# Designing a minibinder for a bacterial DUF3221 domain-containing protein

Target sequence: MKRWLSILAVLGCIVALSGCKNGNEAGQAYFNARVLEVNKEYVDVRCIEAFNSGISVDEEFSVTKDVVSAGGAPELNVDDNIRVVFNGDVMESDPLQIGTVYTIYLLDENGEVIPNN

Starting binder: NPELEMIEAAEEETYQAYREALEIYRQFYQAGQARGMSPEDEQRMRQLEQRLQYYLRLLHRLRQMRRAAQ

Every structure here is computed, and every outcome comes from comparing predicted interfaces rather than from measurement.

## L56→Q

Would L56→Q, in the binder's second helix, be a gain or a loss for binding?

A predicted gain, and it is carried forward. The backbone of L56 hydrogen-bonds to target Q97, whereas glutamine only grazes Q97, I98 and G99. The benefit may arise elsewhere: binder R19 gains a salt bridge to target D66 and binder Y29 packs against target Y102, although binder R57 and H60 lose contacts.

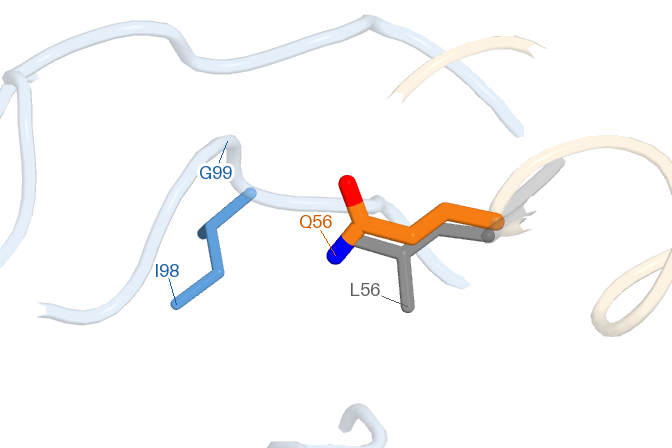
L56→Q near target I98 and G99, with the old side chain gray, the new one orange and target residues blue. Throughout, dashed lines are the polar contacts of just the one model drawn; the description keeps to bonds found in a majority of the models.

## R19→K/Y25→M

Does R19→K/Y25→M gain or lose affinity compared with the best design so far?

It is predicted to lose affinity and is dropped. In the first helix, R19 forms a salt bridge with target D66 and Y25 rests against target V68. Lysine keeps the charge and methionine is hydrophobic, yet the model cannot place this variant reliably. Arginine's broad charged group or tyrosine's ring may matter.

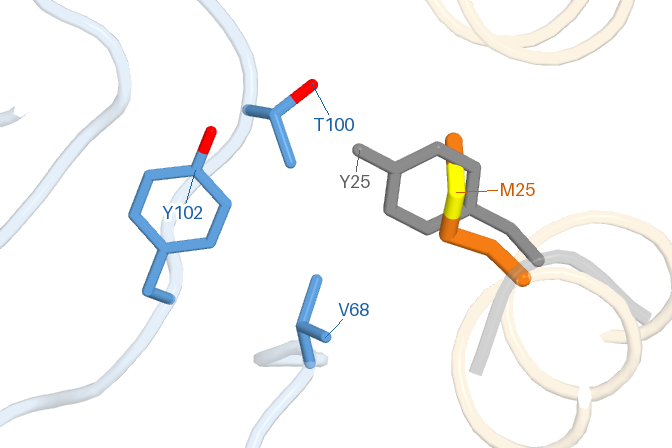
Y25→M overlaid on the earlier pose, near target V68, T100 and Y102.

## Y29→F

How does Y29→F affect the binder?

It probably matches the best design so far, so tyrosine stays. The binder shifts, but either ring packs against target V68 and Y102, suggesting that the hydroxyl adds little.

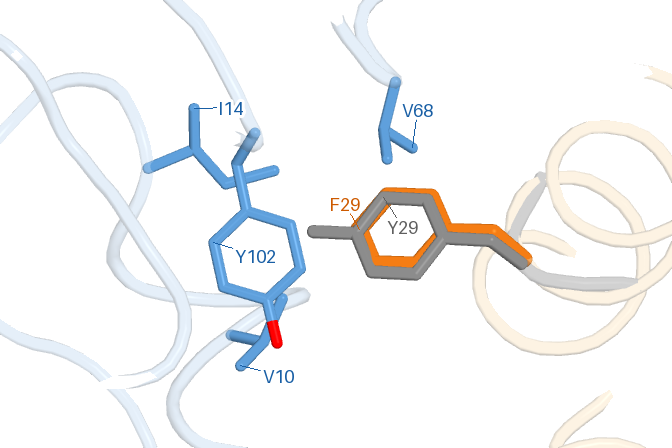
Y29→F with target V10, I14, V68 and Y102.

## Y15→R/R19→N

Can I order Y15→R/R19→N without worrying about losing binding?

No, predicted binding drops sharply. Binder Y15 lies against target E41 and D66 and hydrogen-bonds to D66, which also pairs with R19. With both replaced, no convincing binding mode emerges. An arginine at 15 might seem suited to this acidic patch, but it apparently cannot replace the original pair.

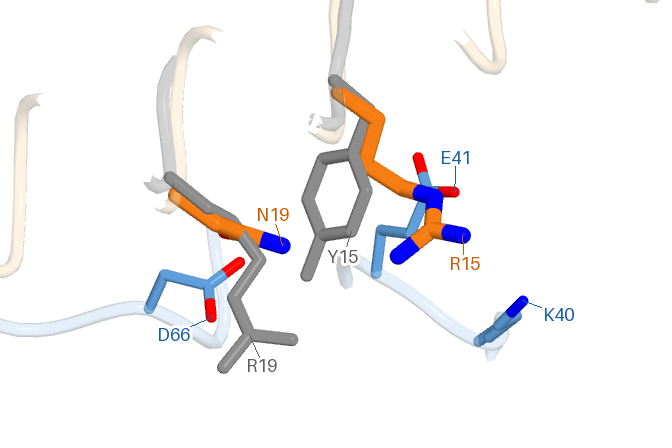
Y15→R/R19→N overlaid on the earlier pose, near target K40, E41 and D66.

## Y18→F

Would Y18→F be a gain or a loss?

A large predicted gain, and it joins Q56 in the best design so far. On the first helix, Y18 only brushes target T64 and D66, while phenylalanine packs against D66. Shedding a hydroxyl that has no steady partner may let the ring settle closer.

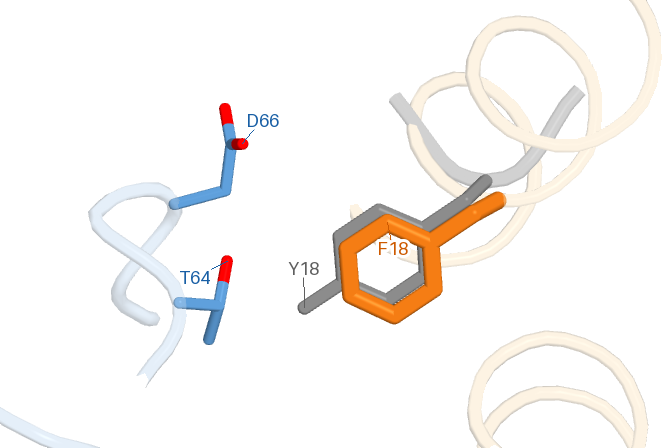
Y18→F beside target T64 and D66.

## E49→M/R63→Y

Does E49→M/R63→Y raise or lower affinity?

It lowers predicted affinity greatly, leaving the binder's placement uncertain. On the second helix, E49 hydrogen-bonds to target N87 and T100, while R63 forms a salt bridge with target E41 and packs against Y42. Methionine is a poor hydrogen-bond partner and tyrosine lacks the charge, so either could be responsible.

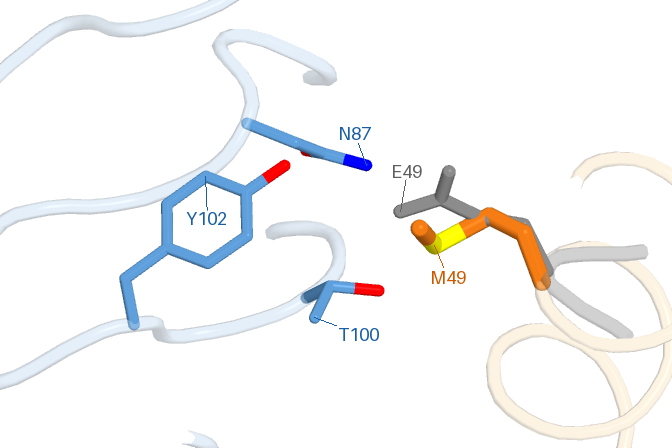
E49→M overlaid on the earlier pose, near target N87, T100 and Y102.

## R67→N

How does R67→N compare with the best design so far?

It probably performs about the same, and is not adopted. R67, near the binder's C-terminus, hydrogen-bonds to target Y42, whereas the shorter asparagine makes no lasting contact. This peripheral bond seems dispensable.

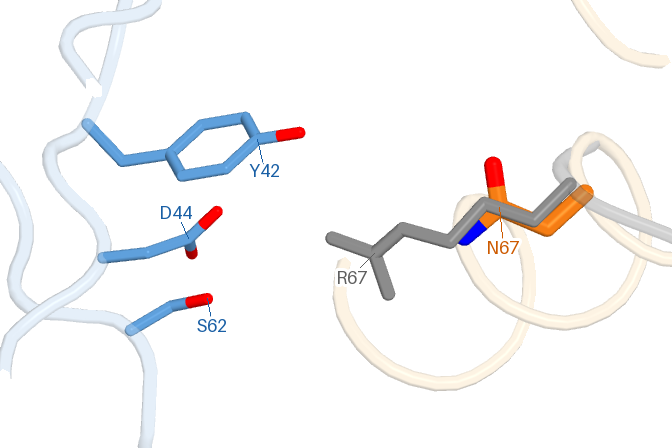
R67→N near target Y42, D44 and S62.

## L52→K/Q64→K

Can I order L52→K/Q64→K and expect to keep binding?

Yes, binding is predicted to improve, and both lysines are kept. L52 hardly reaches target T100, but K52 packs against it and adds a hydrogen bond. K64 preserves glutamine's bond to the target's D94 backbone. Binder Q56 gains a bond to the target's I98 backbone, and binder H60 trades packing on target P95 for bonds to its backbone and to Q97. Positive charge may suit this acidic surface, though neither mutation is tested alone.

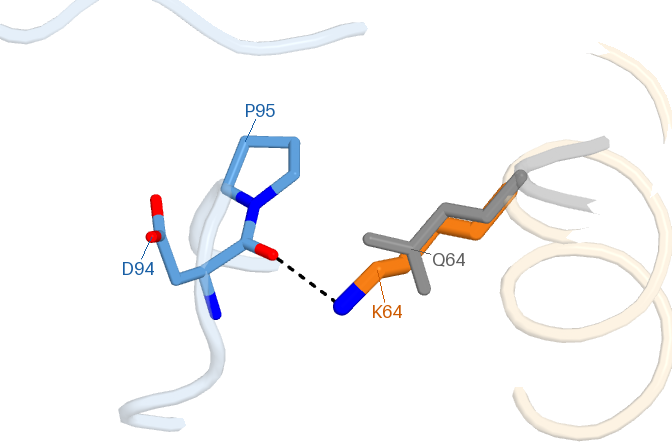
Q64→K beside target D94 and P95.

## M37→A

Would M37→A help or hurt binding?

Neither, by prediction, so methionine stays. Position 37 lies in the loop between the binder's helices, where neither side chain steadily touches the target. Binder H60 loses its bond to target Q97 at no evident cost.

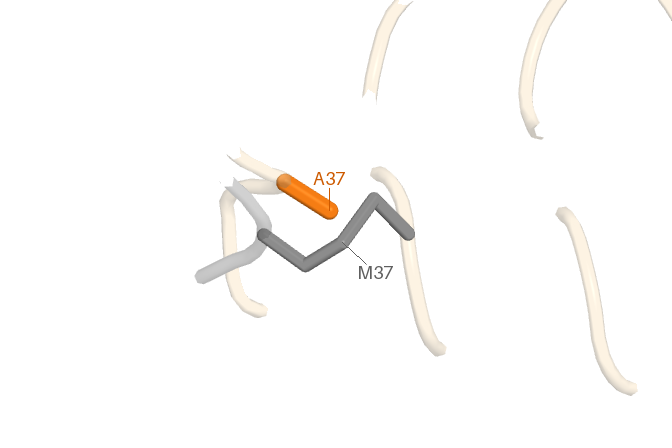
M37→A, with no target residue close enough to draw.

## F18→H/Q30→E

Does F18→H/Q30→E gain or lose affinity?

It loses predicted affinity. The more polar histidine gives up the packing of F18 against target D66. Binder Q30 bonds to the target's V68 backbone and packs against A70, but glutamate, which lacks an amide to donate hydrogen bonds, only skims both. Either loss could contribute.

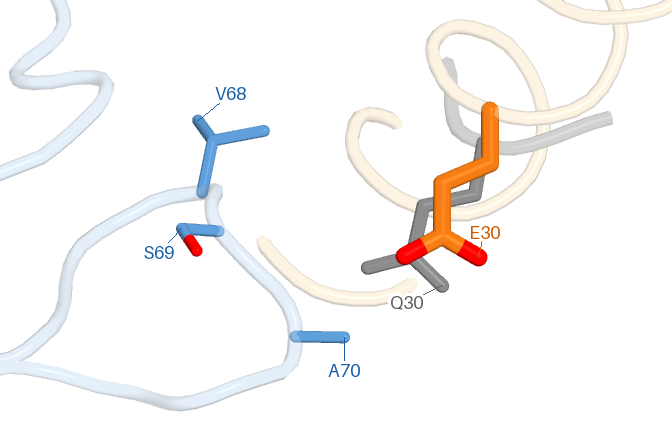
Q30→E near target V68, S69 and A70.

## G32→A/R61→E

How does G32→A/R61→E affect the binder?

It probably outperforms the best design so far, and takes its place. Neither position steadily contacts the target, before or after, so direct contacts do not explain this. Alanine favors a helix more than glycine does, which may steady the first helix. Elsewhere, binder Y25 gains packing and a hydrogen bond with target Y102, while binder K52 and H60 each lose a bond and E49 nears the like-charged target D89.

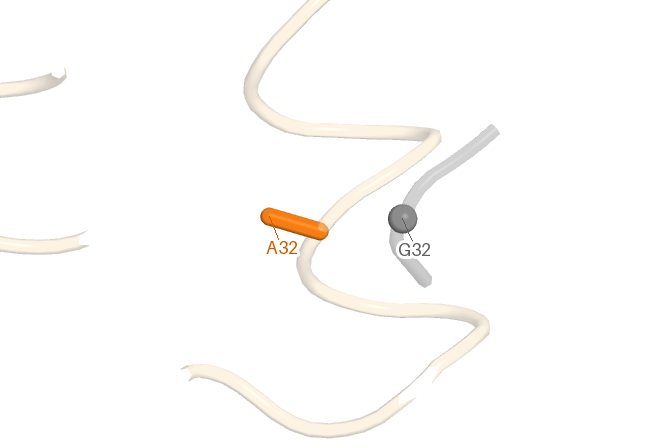
G32→A, with no target residue near enough to show.

## Y29→F/Q56→L

Can I order Y29→F/Q56→L without risking binding?

No, predicted binding falls steeply, with no dependable pose. Binder Y29 packs against target V68 and Y102, and Q56 now packs against target M91 and bonds to the I98 backbone, a bond leucine's side chain cannot make. The earlier single mutations point toward position 56, although they were made in different backgrounds.

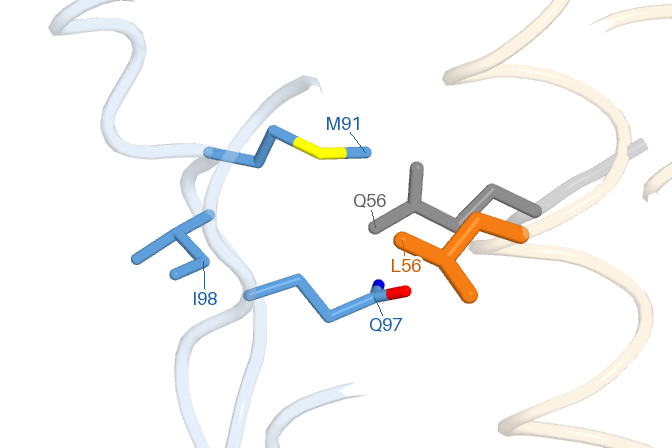
Q56→L overlaid on the earlier pose, near target M91, Q97 and I98.

## E49→T

Would E49→T be a gain or a loss?

A large predicted loss, and the model no longer docks the binder with confidence. Binder E49 bonds to target N87 and to both the side chain and backbone of T100, despite sitting near the negative D89. Threonine is probably too short to sustain this network. Together with the methionine variant, this suggests the site needs both reach and strong hydrogen-bond acceptors.

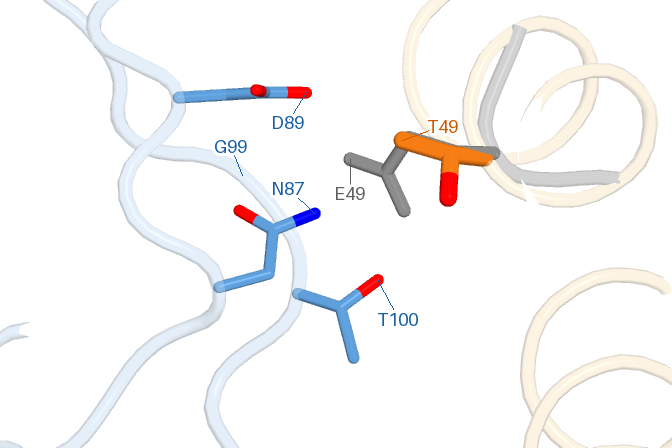
E49→T overlaid on the earlier pose, near target N87, D89, G99 and T100.

## Q53→D

Does Q53→D strengthen or weaken binding?

It is expected to weaken it. Binder Q53 hydrogen-bonds to target D89 and packs against M91. Aspartate does neither and sets a negative charge beside D89, which probably repels it. The binder shifts, and its Y25 loses contact with target T100 and Y102, although K52 and K64 pick up contacts.

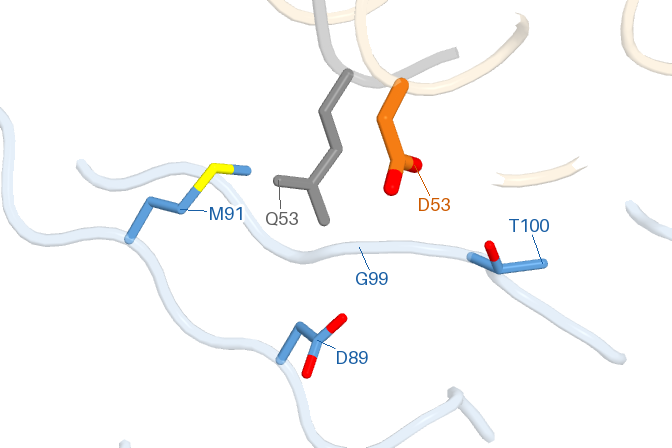
Q53→D near target D89, M91, G99 and T100.

## Y15→H/Q53→V

How does Y15→H/Q53→V compare with the best design so far?

It probably underperforms it by a wide margin. Histidine keeps the packing on target E41 and the bond to D66, but no longer packs against D66. Valine still touches target M91 but cannot bond to D89. As the pose moves, binder Y25 parts from target Y102 and binder Q56 from M91. Both smaller side chains may share the blame.

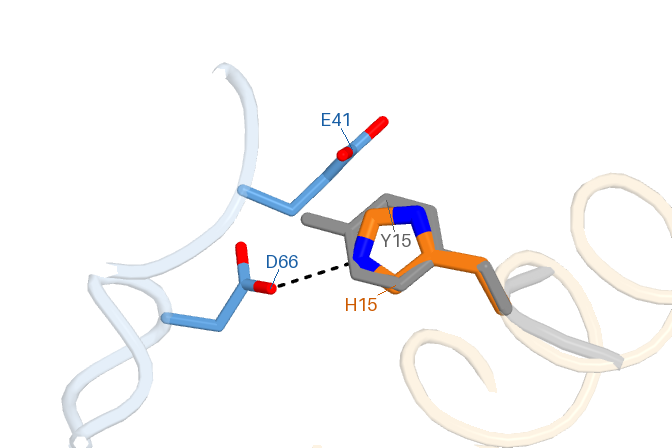
Y15→H beside target E41 and D66.

## L22→Q/R63→H

Can I order L22→Q/R63→H without worrying about losing binding?

No, binding is expected to drop a great deal. Binder position 22 swaps packing against target D66 for a bond to its backbone. H63 loses arginine's salt bridge to target E41 and packing on Y42, merely brushing N39. The binder shifts, and its R26 pairs with D66 as its Y15 and R19 lose contacts there. The new polar contacts apparently do not repay these losses.

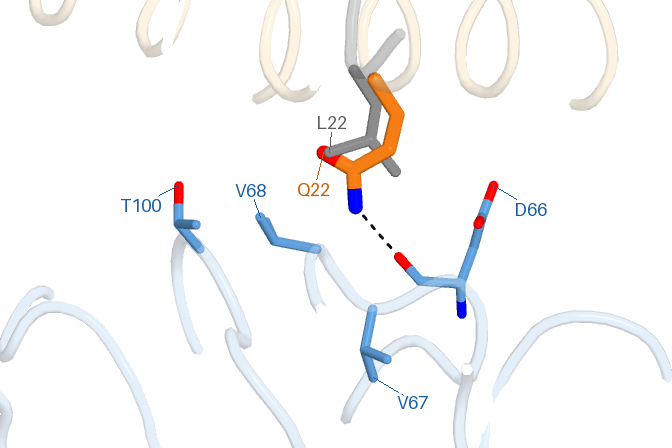
L22→Q near target D66, V67, V68 and T100.

## What this target wants from a binder

The best design overall carries Y18→F/G32→A/L52→K/L56→Q/R61→E/Q64→K. It has a confidently modelled interface and is predicted to bind far better than the starting binder.

Final binder: NPELEMIEAAEEETYQAFREALEIYRQFYQAAQARGMSPEDEQRMRQLEQRKQYYQRLLHELRKMRRAAQ

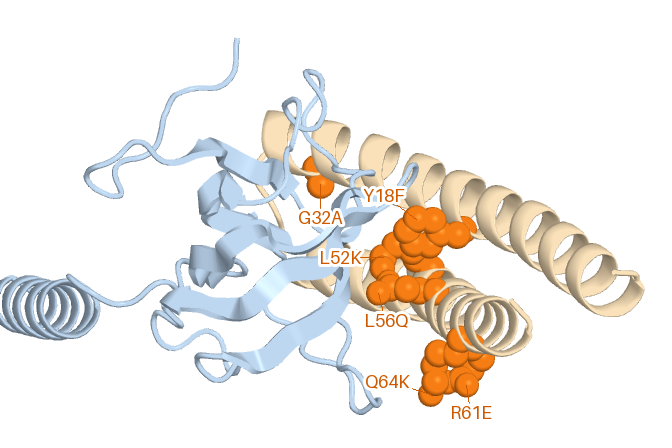
The final complex, with the target pale blue, the binder pale orange and the mutated side chains as orange spheres.

On the binder's first helix, the predictions favor surrounding target D66 with tyrosine at 15, phenylalanine at 18, arginine at 19 and leucine at 22. They also favor aromatic rings at 25 and 29 against target V68 and Y102, with R26 bonding to the target's V67 and V68 backbone.

On the second helix, they favor long polar side chains: glutamate at 49 for target N87 and T100, glutamine at 53 for D89, glutamine at 56 for the I98 backbone, and arginine at 63 for E41 and Y42. The lysines at 52 and 64 help as a pair, as do A32 and E61 away from the interface, while positions 37 and 67 tolerate the changes tried.

The predictions disfavor shortening position 49, placing an acid at 53, and stripping packing from around target D66. Evidence for positions 15, 19, 22, 25 and 63 comes only from paired mutations, so their individual importance is less certain.